Target, a bacterial antibiotic biosynthesis monooxygenase: MTIVVSVKYVLKPGKRDELLSFVMDNVKNTRKENGNLAYSHYPSLENEQEMFVFEMWETLKDLENHINMPHYVAFDDRRKPLLESYEAQVYEATLCRSTNKAPRAN

Starting design, an 88-residue minibinder: MERVIREVAREMGASAKQMQFARVNLNYAAKVSGEDAEEYYAIVRQAFPPEAARALIELQRSGGRVSEGELRRLVRLLIEAAREREKS

Modelled complex:
């Protein structure tokens, strides 16, 4: 069983480029954390102010450690003044299926 | 290191969240390799008040070996930083 986190946050108008300028340092350092299985921030194609985050962790304890890490603290402090809203859902999940489609037939 | 964290947290009346903040940062500083040290220093200088950042850097440089008095002071600084973060 793994921990899955779904985050959606909405930025103030015109702040996406500023957010993107410092998001990757947090992503890179998060992926080095013990128990991180997946971590990325995704700009929305439909709303330039909206960001999605997908995270996977081995345990809830690993997620709890993450929110205390210095790279997260630094990132979150820089992000806060750029935010309009933030919501997150945390799930305990079990893998049902893993599918890998061939890239092409030709 | 865990004994000192628990003692100082109790002395300060720290919440479980405040104690965990201190624990995570102390354990991480003690384990950061020399290869990652310069990046770690830059991050903690940004993330923490100067006094706490300096103490974390010294803990990393010593490989986690500081006097009990210095460790107690660092735990106090981290709990204080956690409390300040809760005000915002």
């Amino acid at each position: 069983m793994t921990i899955v986190v779904s985050v959606k946050y909405v930025l103030k108008p015109g702040k996406r480029d500023e957010l993107l300028s410092f998001v990757m340092d947090n992503v890179k350092n998060t992926r080095k954390e013990n128990g991180n299985l997946a971590y990325s921030h995704y700009p929305s194609l439909e709303n330039e102010q909206e960001m999605f985050v997908f995270e996977m962790w081995e345990t809830l304890k690993d997620l709890e450690n993450h929110i205390n890490m210095p790279h997260y603290v630094a990132f979150d402090d820089r992000r806060k003044p750029l935010l309009e809203s933030y919501e997150a859902q945390v799930y305990e999940a079990t893998l049902c299926r893993s599918t890998n489609k061939a890239p092409r037939a030709n | 290191m865990e004994r000192v964290i628990r003692e100082v947290a109790r002395e300060m009346g720290a919440s479980a969240k405040q104690m965990q903040f201190a624990r995570v940062n102390l354990n991480y500083a003690a384990k950061v390799s020399g290869e990652d040290a310069e990046e770690y220093y830059a991050i903690v200088r940004q993330a923490f008040p100067p006094e706490a950042a300096r103490a974390l850097i010294e803990l990393q440089r010593s490989g986690g070996r500081v006097s009990e008095g210095e460790l107690r002071r660092l735990v106090r600084l981290l709990i204080e930083a956690a409390r300040e973060r809760e005000k915002s």

The site was a mostly helical surface centred on the target's M69, P70, H71, V73 and A74, with N29, N65, N68 and several charged residues around it. The binder presented F21, V24, N25 and Y28 from helix 2, gathered I43, V44 and A47 of helix 3 and the loop residue F48 around the target's P70, and reached the target's D77 with R85 from helix 5. All structures and effects on binding described here were computed, not measured.

The first variant combined Y40D and R85M. In the starting design, which served as the template until something outranked it, Y40 only grazed the target's P70, while R85 lay against V73 and formed a salt bridge with D77. The pair ranked far worse, and no reliable binding pose emerged. Losing the salt bridge and putting a carboxylate near the nonpolar patch were both plausible causes, but they could not be separated.

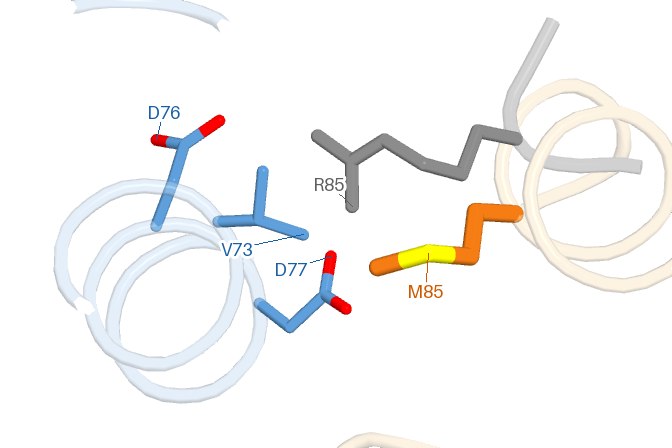
R85M beside the target's V73, D76 and D77, with the old side chain in gray, the new one in orange and target residues in blue. Dashes in these pictures mark polar contacts in a single prediction; the text counts only contacts that most of the models share.

V24H replaced a helix 2 valine that nestled against the target's N65, N68 and M69. This variant was predicted to bind more weakly. Histidine touched the same residues, but the binder's Q20 lost its hydrogen bond to the target's N65, and Y28 came off the target's P70. The larger ring probably nudged the helix out of place.

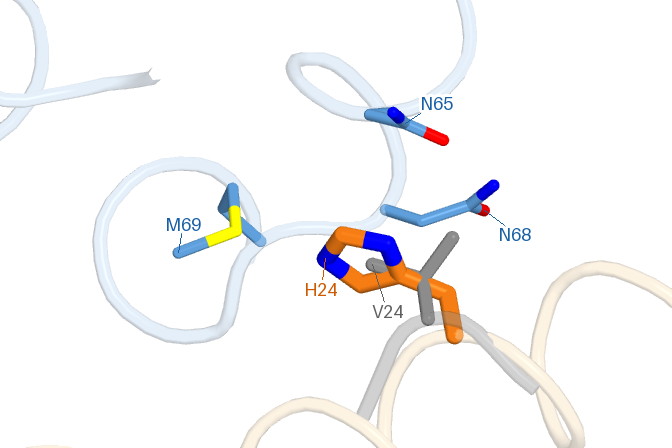
V24H with the target's N65, N68 and M69.

Next came Q20N with A42R. Q20 had hydrogen-bonded to the target's N65, whereas A42, in helix 3, had no lasting contact. The variant came out ahead in the prediction and became the template. N20 now hydrogen-bonded to the target's K61, and R42 formed a salt bridge with the target's D25. The added charge pair was an attractive explanation, although this comparison alone could not divide the credit.

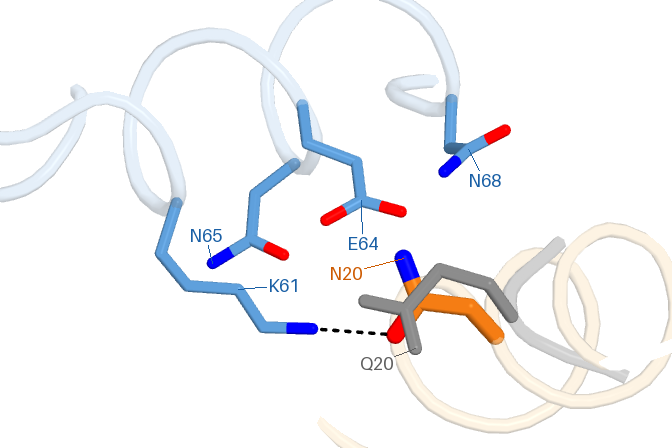
Q20N among the target's K61, E64, N65 and N68.

V24I and A47K enlarged two binder side chains, the valine facing the target's N65, N68 and M69 and the alanine sitting on its P70, V73 and A74. Together they were predicted to diminish binding sharply, and the binder could not be placed with confidence. A long, charged lysine seemed ill suited to that nonpolar surface, but the isoleucine may have contributed.

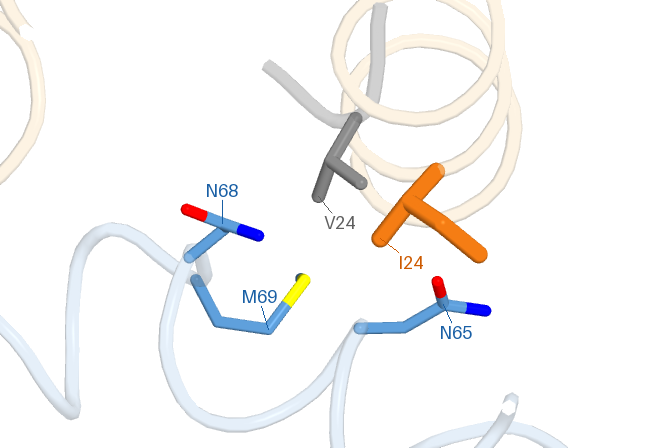
V24I facing the target's N65, N68 and M69.

A47Y changed only that alanine over the target's P70, V73 and A74. It ranked about level with the template and was not kept. Tyrosine leaned on the target's A74 and D77, and the binder's Y40, I43 and F48 gained packing, but V44 left the target's P70 and both N20 and R42 lost their polar partners. The interface apparently rearranged around the ring, with gains offsetting losses.

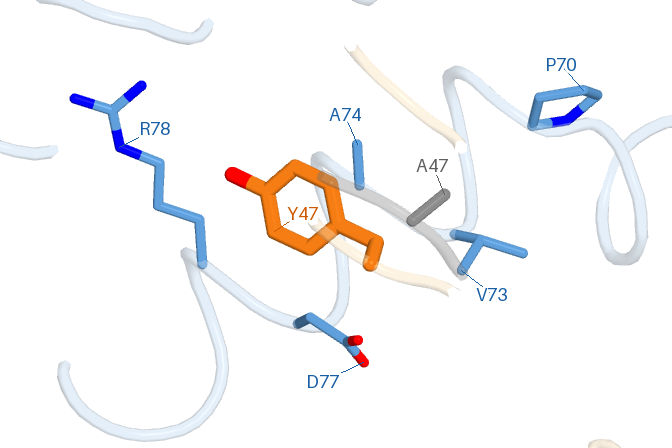
A47Y with the target's P70, V73, A74, D77 and R78.

N20E and I43D introduced two acids, replacing the asparagine bonded to the target's K61 and the isoleucine resting on its P70 and H71. The variant fell far behind in the prediction, with no dependable pose. Burying a carboxylate against a proline carries a high desolvation cost, which made I43D the likelier culprit, though it was never tested alone.

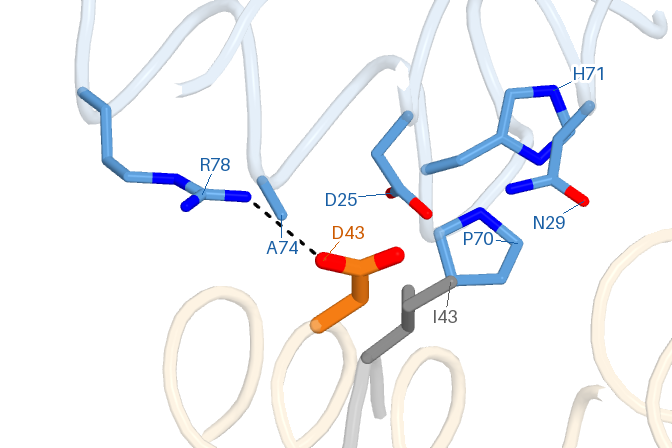
I43D near the target's D25, N29, P70, H71, A74 and R78.

E39K reversed the charge of a helix 3 glutamate that hydrogen-bonded to the target's N29 while sitting near the similarly charged D25. It was predicted to bind much more weakly. Rather than pairing with D25, the lysine only brushed it and N29, and the binder's V44 and A47 lost contact with the target's P70. The hydrogen bond may have helped seat helix 3, outweighing any repulsion.

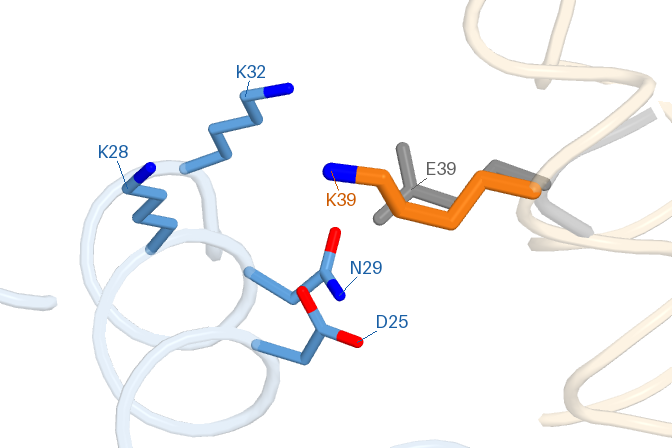
E39K beside the target's D25, K28, N29 and K32.

R6D reversed a charge in helix 1, where the arginine had no persistent contact with the target. Predicted binding was essentially unchanged, and the template stayed. The aspartate found no partner either, as expected for a position away from the interface.

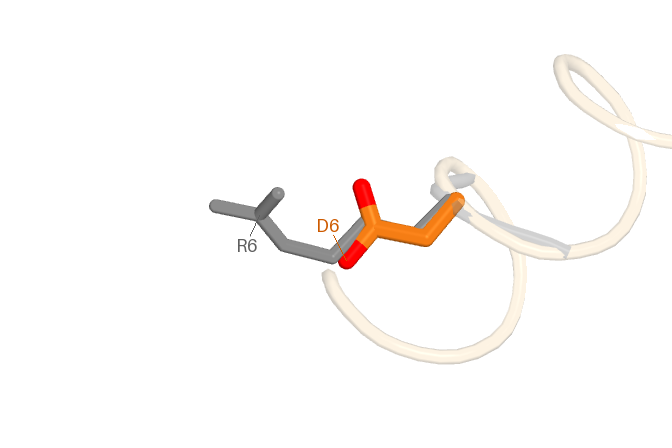
R6D, with no target residue near enough to be drawn.

R85N shortened the helix 5 arginine that lay across the target's V73 and paired with its D77. This variant ranked worse. Asparagine scarcely reached V73 and made no salt bridge, suggesting that the position needed length, positive charge or both.

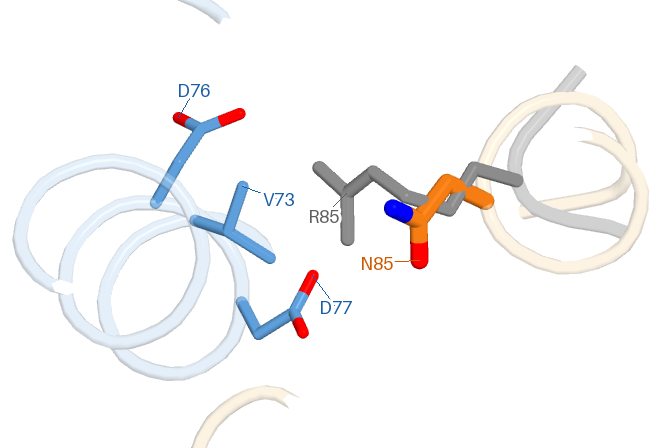
R85N with the target's V73, D76 and D77.

V24S and N25S put serines in place of the valine against the target's N65, N68 and M69 and the asparagine that hydrogen-bonded to the backbone of N68. The combination was expected to hurt binding badly, and it gave no convincing pose. Serine was probably too small to supply the packing, too short to make the hydrogen bond, or both.

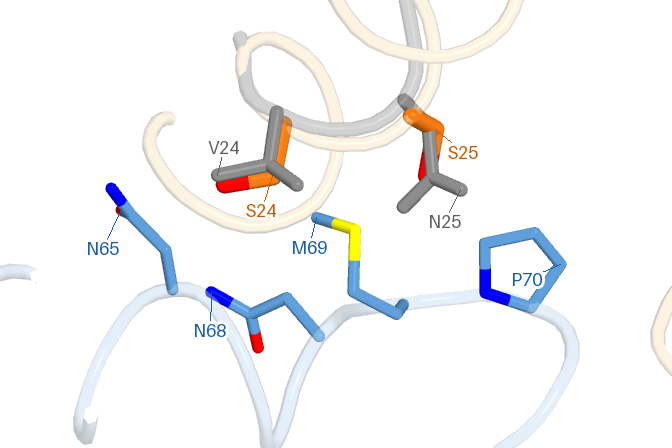
V24S and N25S opposite the target's N65, N68, M69 and P70.

R85K returned to the arginine that contacted the target's V73 and D77. The prediction hardly moved, and arginine was retained. Lysine preserved both the packing and the salt bridge. Set beside R85N, this suggested that a long, positive side chain mattered more than the guanidinium group itself.

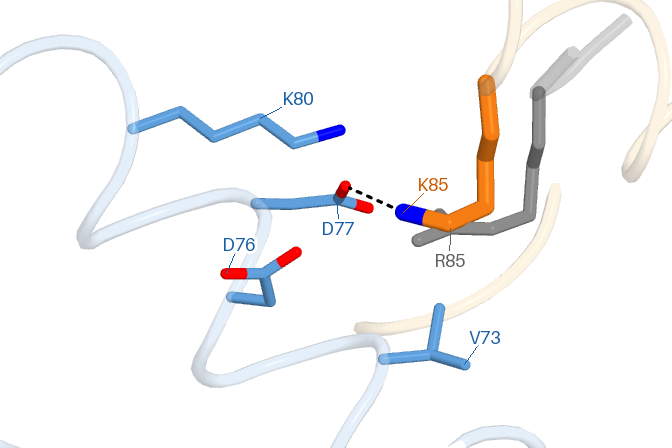
R85K with the target's V73, D76, D77 and K80.

Y28F removed the hydroxyl from a helix 2 tyrosine lying on the target's M69 and P70. It ranked about the same and was not carried forward. Phenylalanine made the same contacts, so the ring appeared to do the work.

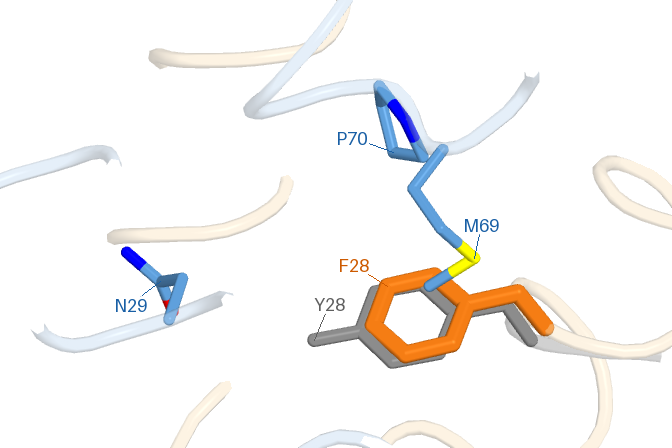
Y28F beside the target's N29, M69 and P70.

L26V trimmed a helix 2 leucine that had no stable contact with the target. The variant was predicted to bind more tightly and became the template. Valine made no such contact either, so the contacts did not explain the gain.

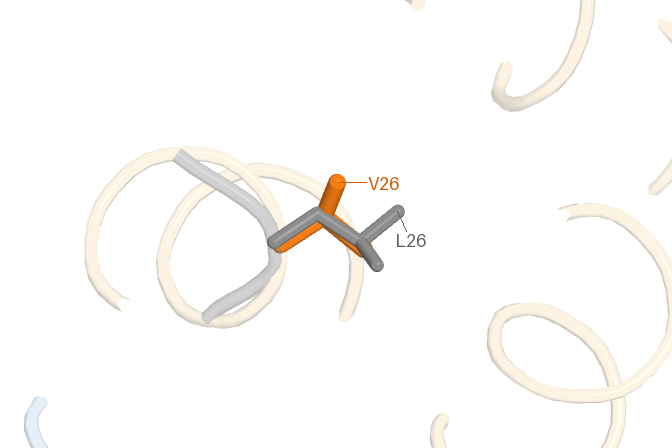
L26V, with no target residue close enough to show.

N20Q and V24I were then tried together. In this template N20 only skimmed the target's K61, E64 and N68, while V24 still sat against its N65, N68 and M69. The pair came out behind in the prediction. Glutamine made only glancing contact with N65 and N68, and isoleucine lost M69, although the binder's F21 gained packing on the target's V73. A poorer fit at position 24 would agree with V24H, but the glutamine could have shared the blame.

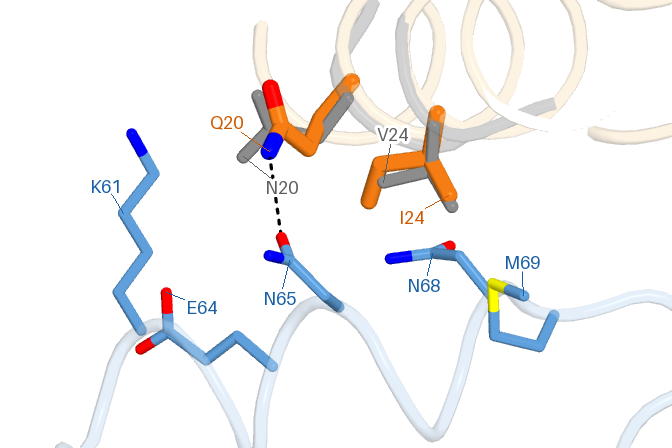
N20Q and V24I with the target's K61, E64, N65, N68 and M69.

A81K replaced a helix 5 alanine that had no regular partner on the target. The edit was predicted to boost binding and joined the template. K81 formed a salt bridge with the target's D77, and the binder's R85, one turn along, added one with the target's D76. The binder's F21 also gained contact with V73, while its Y28 and D36 lost the target's P70 and K32, respectively. Two basic side chains facing two adjacent acids probably outweighed those losses.

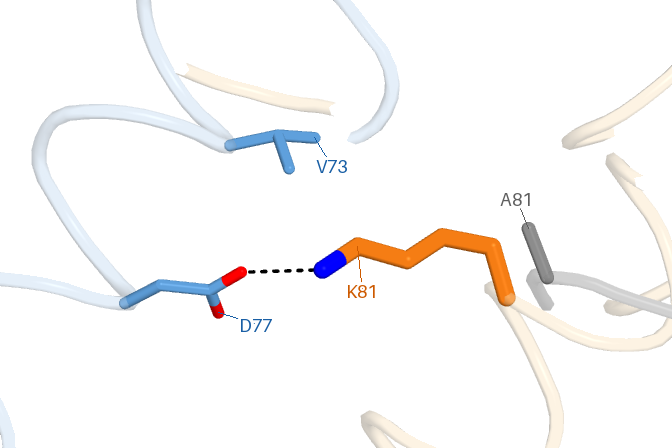
A81K beside the target's V73 and D77.

R42L exchanged the arginine paired with the target's D25 for a nonpolar residue. It ranked worse. Leucine held no contact with the target, and the binder's A47 slipped off the target's P70. New salt bridges from the binder's D36 and E39 to the target's K32, and packing of Y40 on P70, evidently did not compensate. This supported the idea that the D25 salt bridge had contributed to the earlier gain from Q20N with A42R.

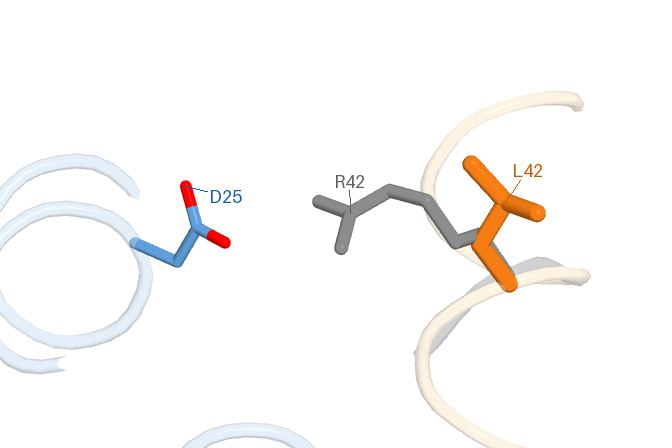
R42L opposite the target's D25.

N20L came with Q46A. By now N20 hydrogen-bonded to the target's E64, and Q46 lightly touched its D25 and A74. Predicted binding stayed about the same, and neither edit was kept. L20 merely brushed the target's E64 and N68, A46 grazed its A74, and the binder's Y28 regained P70. Neither of the replaced amides seemed essential.

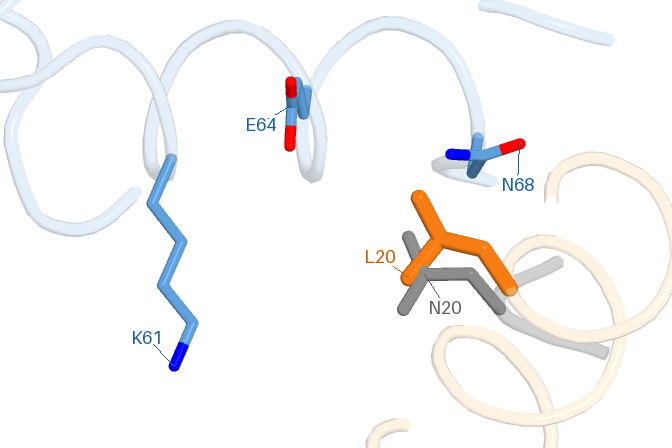
N20L near the target's K61, E64 and N68.

The best design carried Q20N, L26V, A42R and A81K. It ranked far better than the start, and its interface was predicted with confidence.

Final design: MERVIREVAREMGASAKQMNFARVNVNYAAKVSGEDAEEYYRIVRQAFPPEAARALIELQRSGGRVSEGELRRLVRLLIEKAREREKS

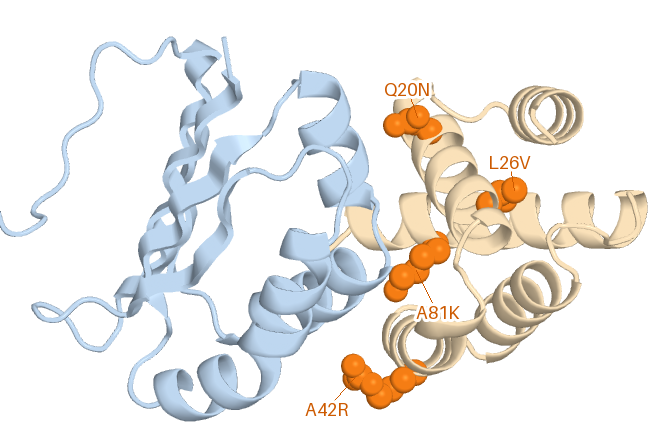
The whole final complex, with the target in pale blue, the binder in pale orange and the side chains that differ from the start as orange spheres.

Overall, the predictions favored a nonpolar core over the target's M69 to A74, supplied by the binder's F21, Y28, I43, V44, A47 and F48. Phenylalanine served as well as tyrosine at 28, and tyrosine was tolerated at 47 without benefit. Beside the target's N65 and N68, the preferred arrangement was a compact valine at 24, with N25 bonded to the target's backbone. Around the rim, the predictions favored glutamate at 39 for the target's N29, arginine at 42 for its D25, and lysine at 81 with a long basic residue at 85 for its D76 and D77. Valine at 26 was favored for reasons that remained unclear, while positions 6, 20 and 46 appeared more permissive. The changes to avoid were reversing the charge at 39, removing it at 42 or 85, and resizing 24. Judging from paired edits only, charged side chains at 43 or 47 in the core were also best avoided.